Designing a minibinder against the relaxosome protein MobC

A lone tryptophan sits near the end of this chain from Fusobacterium MobC, a plasmid mobilization relaxosome protein. It marks one edge of a long helical surface where leucines and isoleucines mingle with polar and charged side chains.

The target sequence: MEKKLKQFTVRLTKEDHLKLILQAEKLNISQAELLRELIRKNLIDDIGELNELLDDLRKVVRNLSNNINQIAKKVNSSILINELEEAKKLHEEITKVWQLLKS

The starting design, a 75-residue minibinder with two helices: SNGGASSKLKKKRKKVKRILKAARALQALLEAAIEALEEEEEEDEDDAEVLETKAVNLVAALVDAQKDAKKAMLS

In silico complex, binder last:
Amino acid sequence: MEKKLKQFTVRLTKEDHLKLILQAEKLNISQAELLRELIRKNLIDDIGELNELLDDLRKVVRNLSNNINQIAKKVNSSILINELEEAKKLHEEITKVWQLLKS
Amino acid sequence: SNGGASSKLKKKRKKVKRILKAARALQALLEAAIEALEEEEEEDEDDAEVLETKAVNLVAALVDAQKDAKKAMLS
């Protein structure tokens, strides 16, 4: 399918329109091209950075689960058993927050 | 990301960074606990006082790390 440009109308304040004109002139491009470049750059840069951070958090969450399980198999101390239960609860809460931030 | 990234996206990114930092600190403490438990497999029975001291210190460190992670998730 050939990609065709979509058209929509947006209204700008007088101040914002002046800023768009001046920036396009400084860069020697059209106002339309400047808008397309700003949208494209922000979507790639900002979404990519967030997705990378969320993937890092996913890996840490998995490692926490593995570490808690390894300690649970080895621990024979009642003090550490209580702290492991709190770590399990925290791991569950981190996982829920990660799911919400990912959406 | 000055080009019009929403403040909503920046706040989300900042929150993820705080949570990640706290989770990595907790991970490091849990890994240290695993190494300490593996080292004690070779210790003599007469070192029970040393083992108890290590467990108390580990619990204190885990409590602090858990508090930091919980604070990061709530803020």

Every structure and outcome here was computed, and no binding was measured. Each mutant was made from, and compared with, the best design up to that point, called the reference. Mutations always refer to the binder.

The first mutant, L30Q, replaced a first-helix leucine that lay against the target's N67 and I71. It was predicted to improve binding and became the reference. The glutamine kept those neighbors, touched target L64, and formed hydrogen bonds with N67 and the L64 backbone. Supplying a polar partner probably outweighed the contacts lost by binder K12 and Q27.

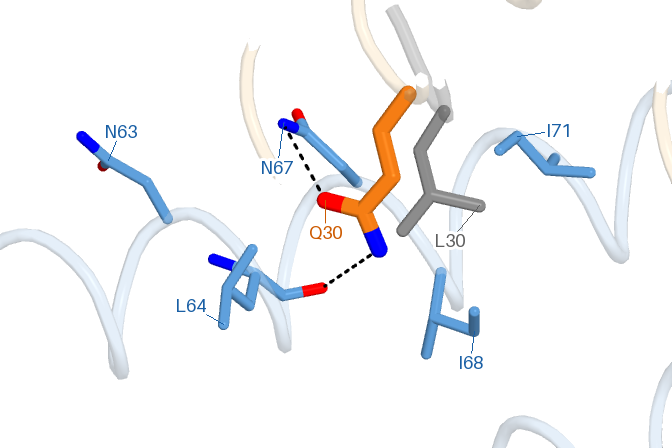
L30Q, with the old side chain in gray, the new one in orange and target residues including L64, N67 and I71 in blue. In every panel, a dashed line is a polar contact in that particular model; the text counts only contacts that most of the models share.

Q27V+Q30Y+I34L+K67F altered that glutamine, its neighbors Q27 (on target V60) and I34 (on target N67, Q70 and I71), and K67, which had no lasting partner. Predicted affinity fell sharply, and the binder could not be placed reliably. Tyrosine may have been too bulky, but no single mutation could be blamed.

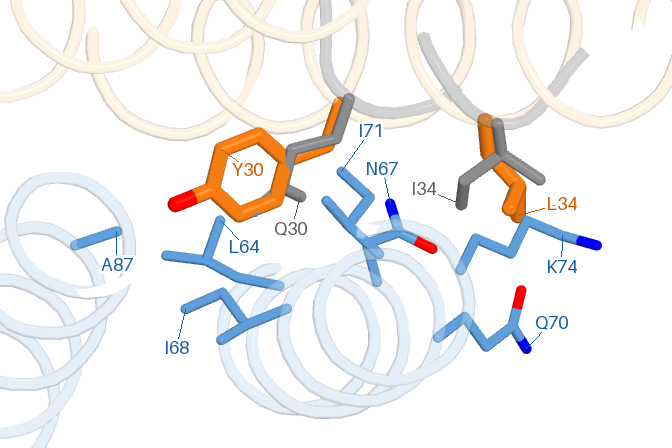
Q30Y and I34L near target L64, N67, Q70 and I71.

E31D shortened a glutamate that grazed target N67. It was predicted to be deleterious. The aspartate formed a hydrogen bond with N67, but binder V59 and V63 lost touch with target L80 and E83, respectively. The local gain may have cost packing along the second helix.

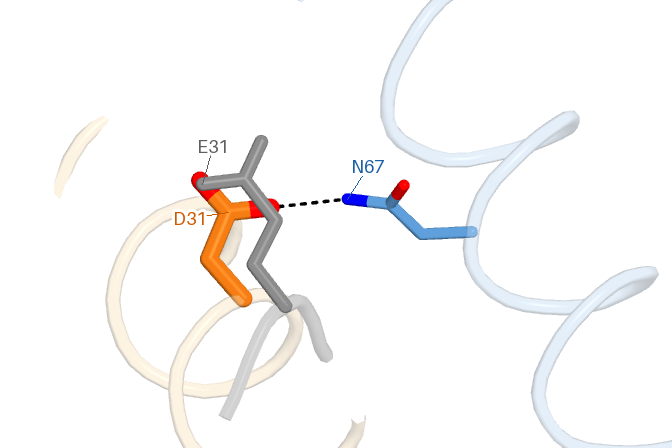
E31D beside target N67.

E52F replaced a second-helix glutamate that brushed target S77. The mutant was expected to be a weaker binder. The phenylalanine found no stable partner, and the contacts offered little further explanation.

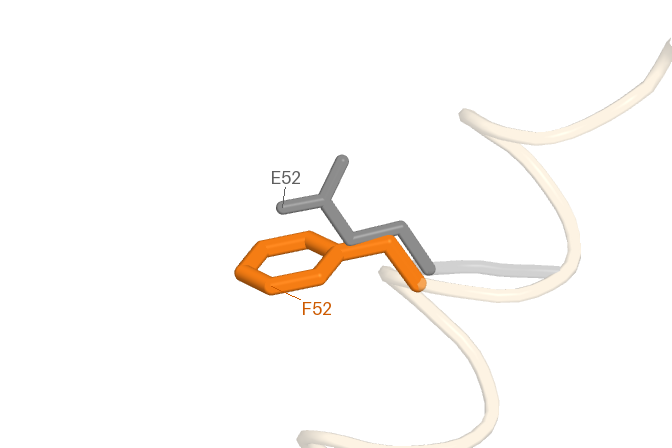
E52F, with the old binder laid onto the new pose and no target residue close enough to draw.

L37V trimmed a leucine resting on target K74 and V75. Predicted affinity fell. Valine retained K74 but lost V75, suggesting that this position needed the longer side chain to reach the target's loop.

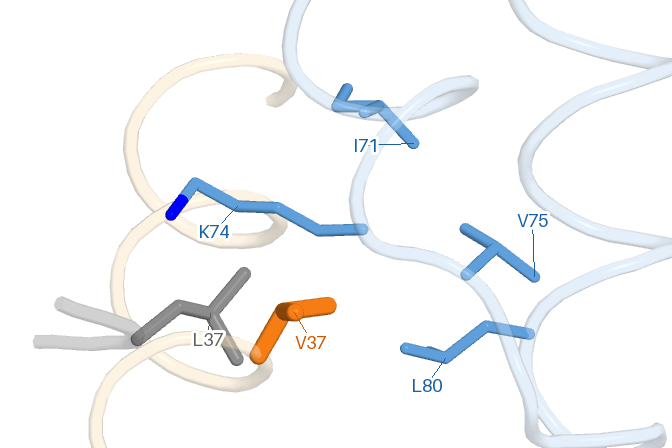
L37V with target I71, K74, V75 and L80.

A69L enlarged a second-helix alanine that made no consistent contact in the reference. Predicted affinity rose sharply, and the mutation was carried forward. Leucine reached target I94, while binder L37 gained target I71 and binder V63 shifted from target E83 to E86 and A87. The added hydrophobic bulk probably filled a gap and helped seat both helices.

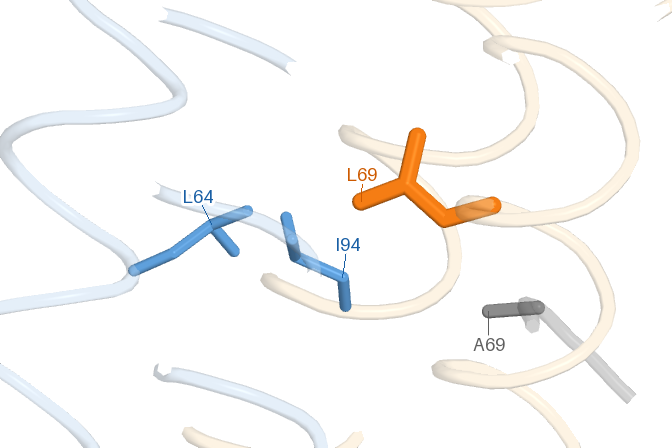
A69L with target L64 and I94.

A60K put a lysine in place of another alanine without a steady partner. It was predicted to be neutral and was not kept. The lysine lay against target E83 but formed no salt bridge, so the extra contact apparently added little.

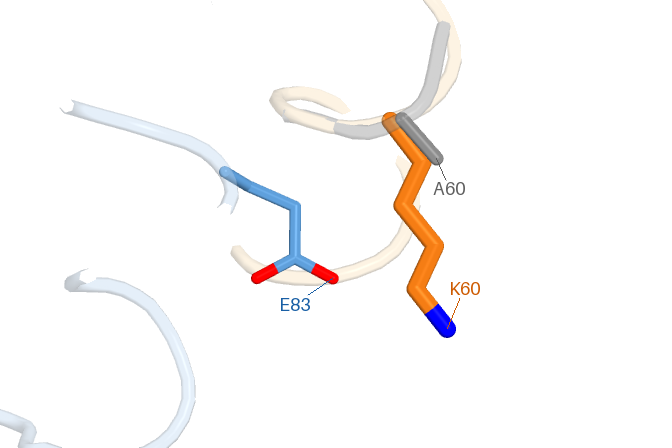
A60K beside target E83.

K8Y+K12V+K17I+E52L removed four charges. K8 had no regular contact, K12 touched target L50, K17 paired with target E49 and touched L53, and E52 skimmed target S77. The set was predicted to impair binding. V12 and I17 preserved the leucine contacts, but position 17 lost its salt bridge, as did binder R13 with target D46. Poorer charge pairing was a plausible cause, though no mutation was isolated.

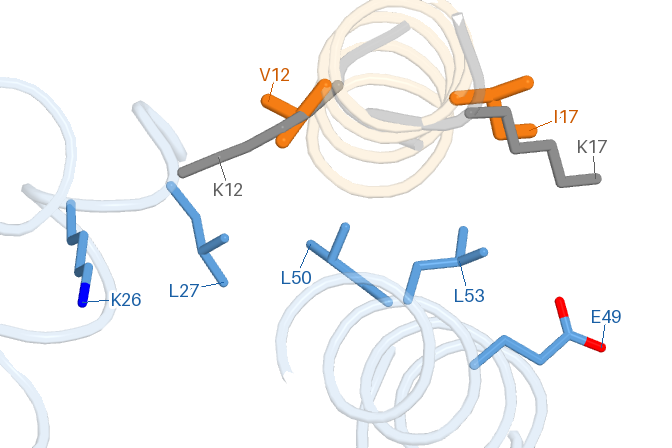
K12V and K17I near target E49, L50 and L53.

K12F+Q30L+E52V+Q66R changed K12 and E52 again, along with two glutamines: Q30, bonded to target L64 and N67, and Q66, bonded to the target's A87 backbone beside L90 and I94. This mutant was expected to be a far weaker binder. No dependable arrangement emerged, so the loss of the glutamines' hydrogen bonds remained only a possible reason.

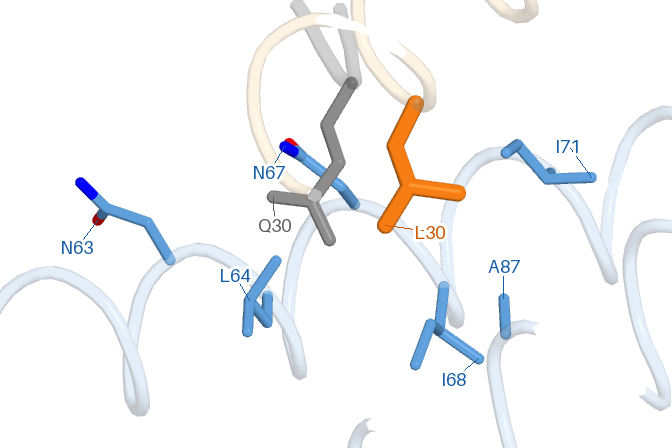
Q30L among target L64, N67, I68 and I71.

K8H changed a lysine with no settled place on the target. Predicted affinity held about level, and the reference stayed. Histidine only grazed target L27, consistent with a position at the fringe of the interface.

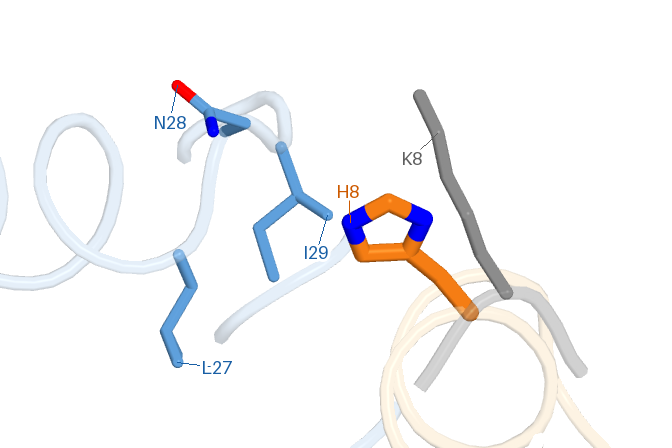
K8H near target L27, N28 and I29.

K70I replaced a lysine that formed a salt bridge with target E93. It was predicted to be neutral and was set aside. Isoleucine nestled against target L90, E93 and I94, so hydrophobic packing may have compensated for the lost charge pair.

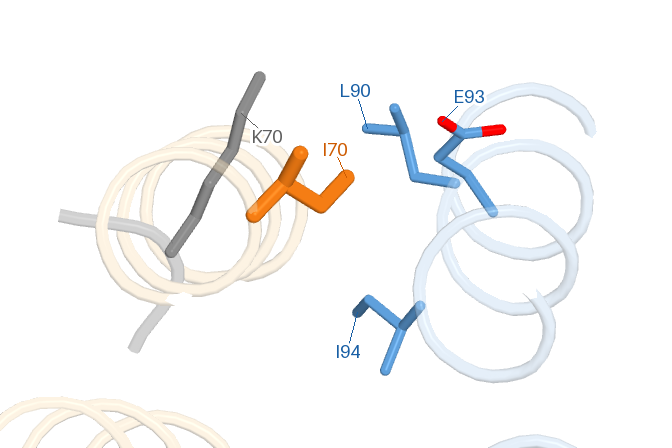
K70I with target L90, E93 and I94.

K12E reversed the charge of a residue lying on target L50. Predicted binding was essentially unchanged, and lysine stayed. Glutamate touched L50 too, suggesting that the contact depended on the side chain's carbons more than its charge.

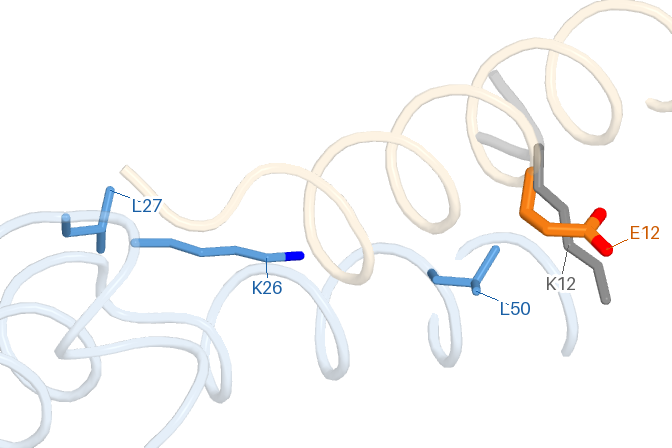
K12E with target K26, L27 and L50.

R24H replaced an arginine paired with target D56. It was predicted to be neutral and was not adopted. Histidine merely brushed target V60, and the salt bridge disappeared along with that between binder K17 and target E49. These pairs apparently contributed little here.

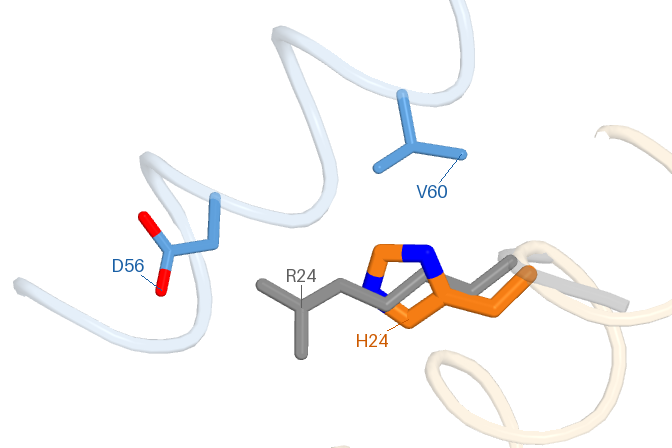
R24H with target D56 and V60.

R13I+E40L+V56L+L62I spanned both helices. R13 formed salt bridges with target D46 and E49 and touched L53, E40 had no steady partner, V56 rested on target L80, and L62 grazed target I71. The combination was predicted to be beneficial and became the reference. I13 lay against target D46, E49 and L50, while L56 spread across target I79, L80 and E83. L40 and I62 made little or no contact. Broader packing at position 56 was a plausible contributor, but that mutation was not tested alone.

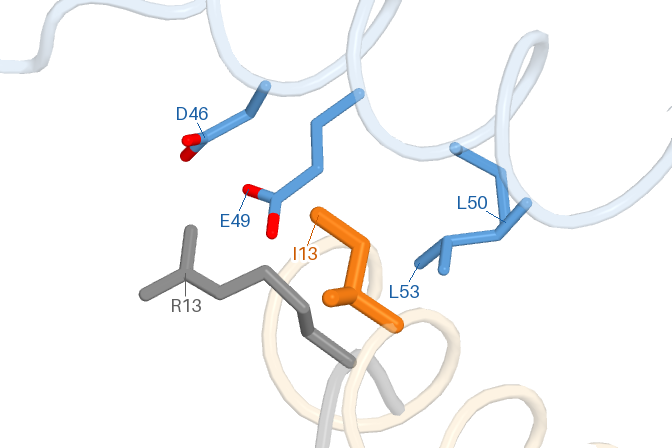
R13I with target D46, E49, L50 and L53.

G3S+Q30L+L56V+M73L changed an unengaged glycine, the hydrogen-bonding Q30, the newly installed L56, and a methionine touching target I94, V97, W98 and L101. Predicted affinity fell. L30 packed against target L64, N67 and I68 without hydrogen bonds, V56 retained only target L80, and L73 lost I94 and the tryptophan. Any of these losses could have contributed.

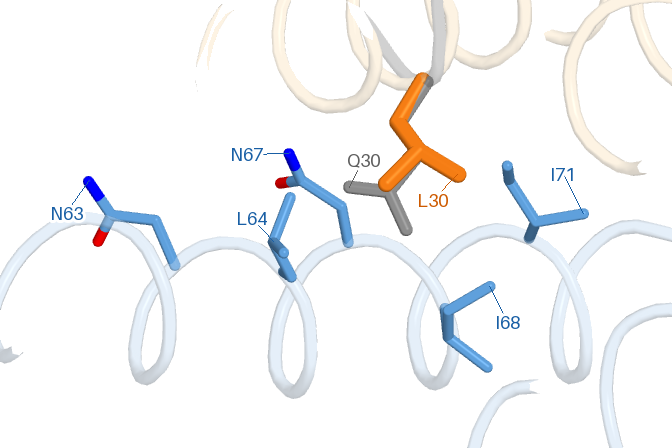
Q30L beside target L64, N67 and I68.

Q66I replaced only the glutamine that bonded to the target's A87 backbone and touched L90 and I94. It was predicted to be strongly deleterious. Isoleucine still met A87 and L90 but lost the hydrogen bond and I94, and binder M73 slipped off target W98. A short, branched, nonpolar side chain probably could not replace glutamine's reach and amide group.

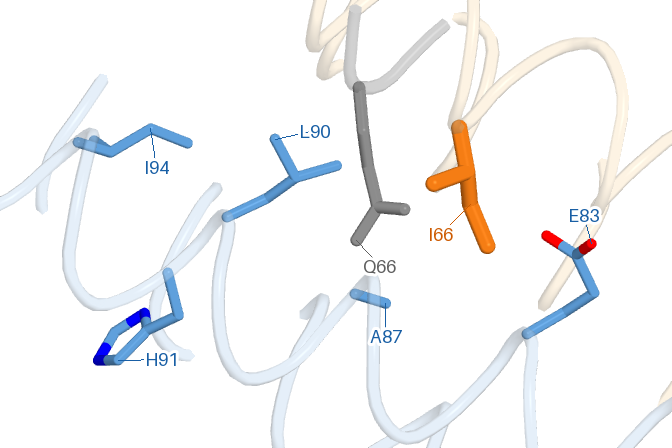
Q66I among target A87, L90, H91 and I94.

I13R restored arginine where isoleucine lay on target D46, E49 and L50. It was predicted to be neutral, so isoleucine stayed. The salt bridges to D46 and E49 returned while the L50 contact was lost. This apparently even trade suggested that the earlier combined gain came from among the other three mutations.

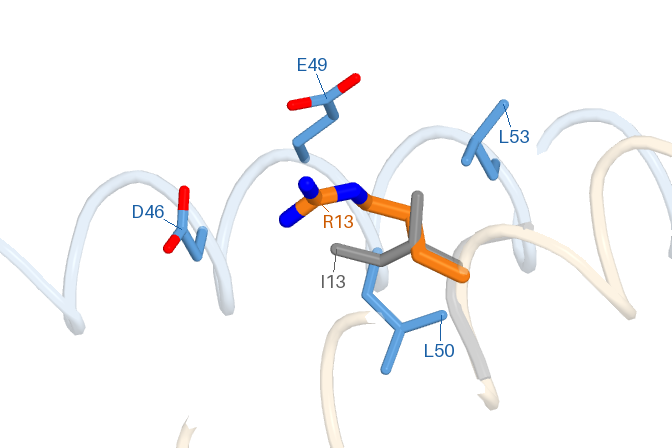
I13R with target D46, E49, L50 and L53.

The best design overall carried R13I+L30Q+E40L+V56L+L62I+A69L. It had a confidently modelled interface and was expected to be a far stronger binder than the start.

Its sequence: SNGGASSKLKKKIKKVKRILKAARALQALQEAAIEALEELEEEDEDDAEVLETKALNLVAAIVDAQKDLKKAMLS

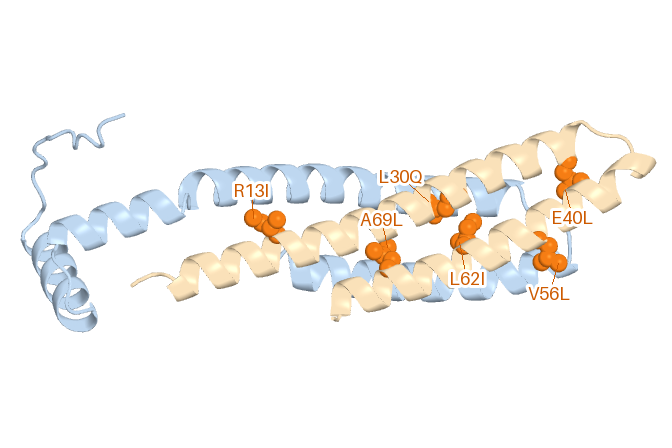
The final complex, with the target in pale blue, the binder in pale orange and side chains that differ from the start as orange spheres.

Against MobC, the predictions favored a long hydrophobic interface with glutamines at binder positions 30 and 66, where their amides could bond to the target's backbone. They favored leucine at 69 to reach target I94 and at 37 to reach target V75. Leucine at 56 and methionine at 73 also packed broadly, though their support came only from combined mutants. Position 13 accepted arginine or isoleucine, and positions 8, 12, 24, 60 and 70 each tolerated the single substitution tried. The predictions argued against replacing either glutamine, shortening the side chains at 31 or 37, placing phenylalanine at 52, or swapping the charges at 8, 12, 17 and 52 for hydrophobic residues all at once.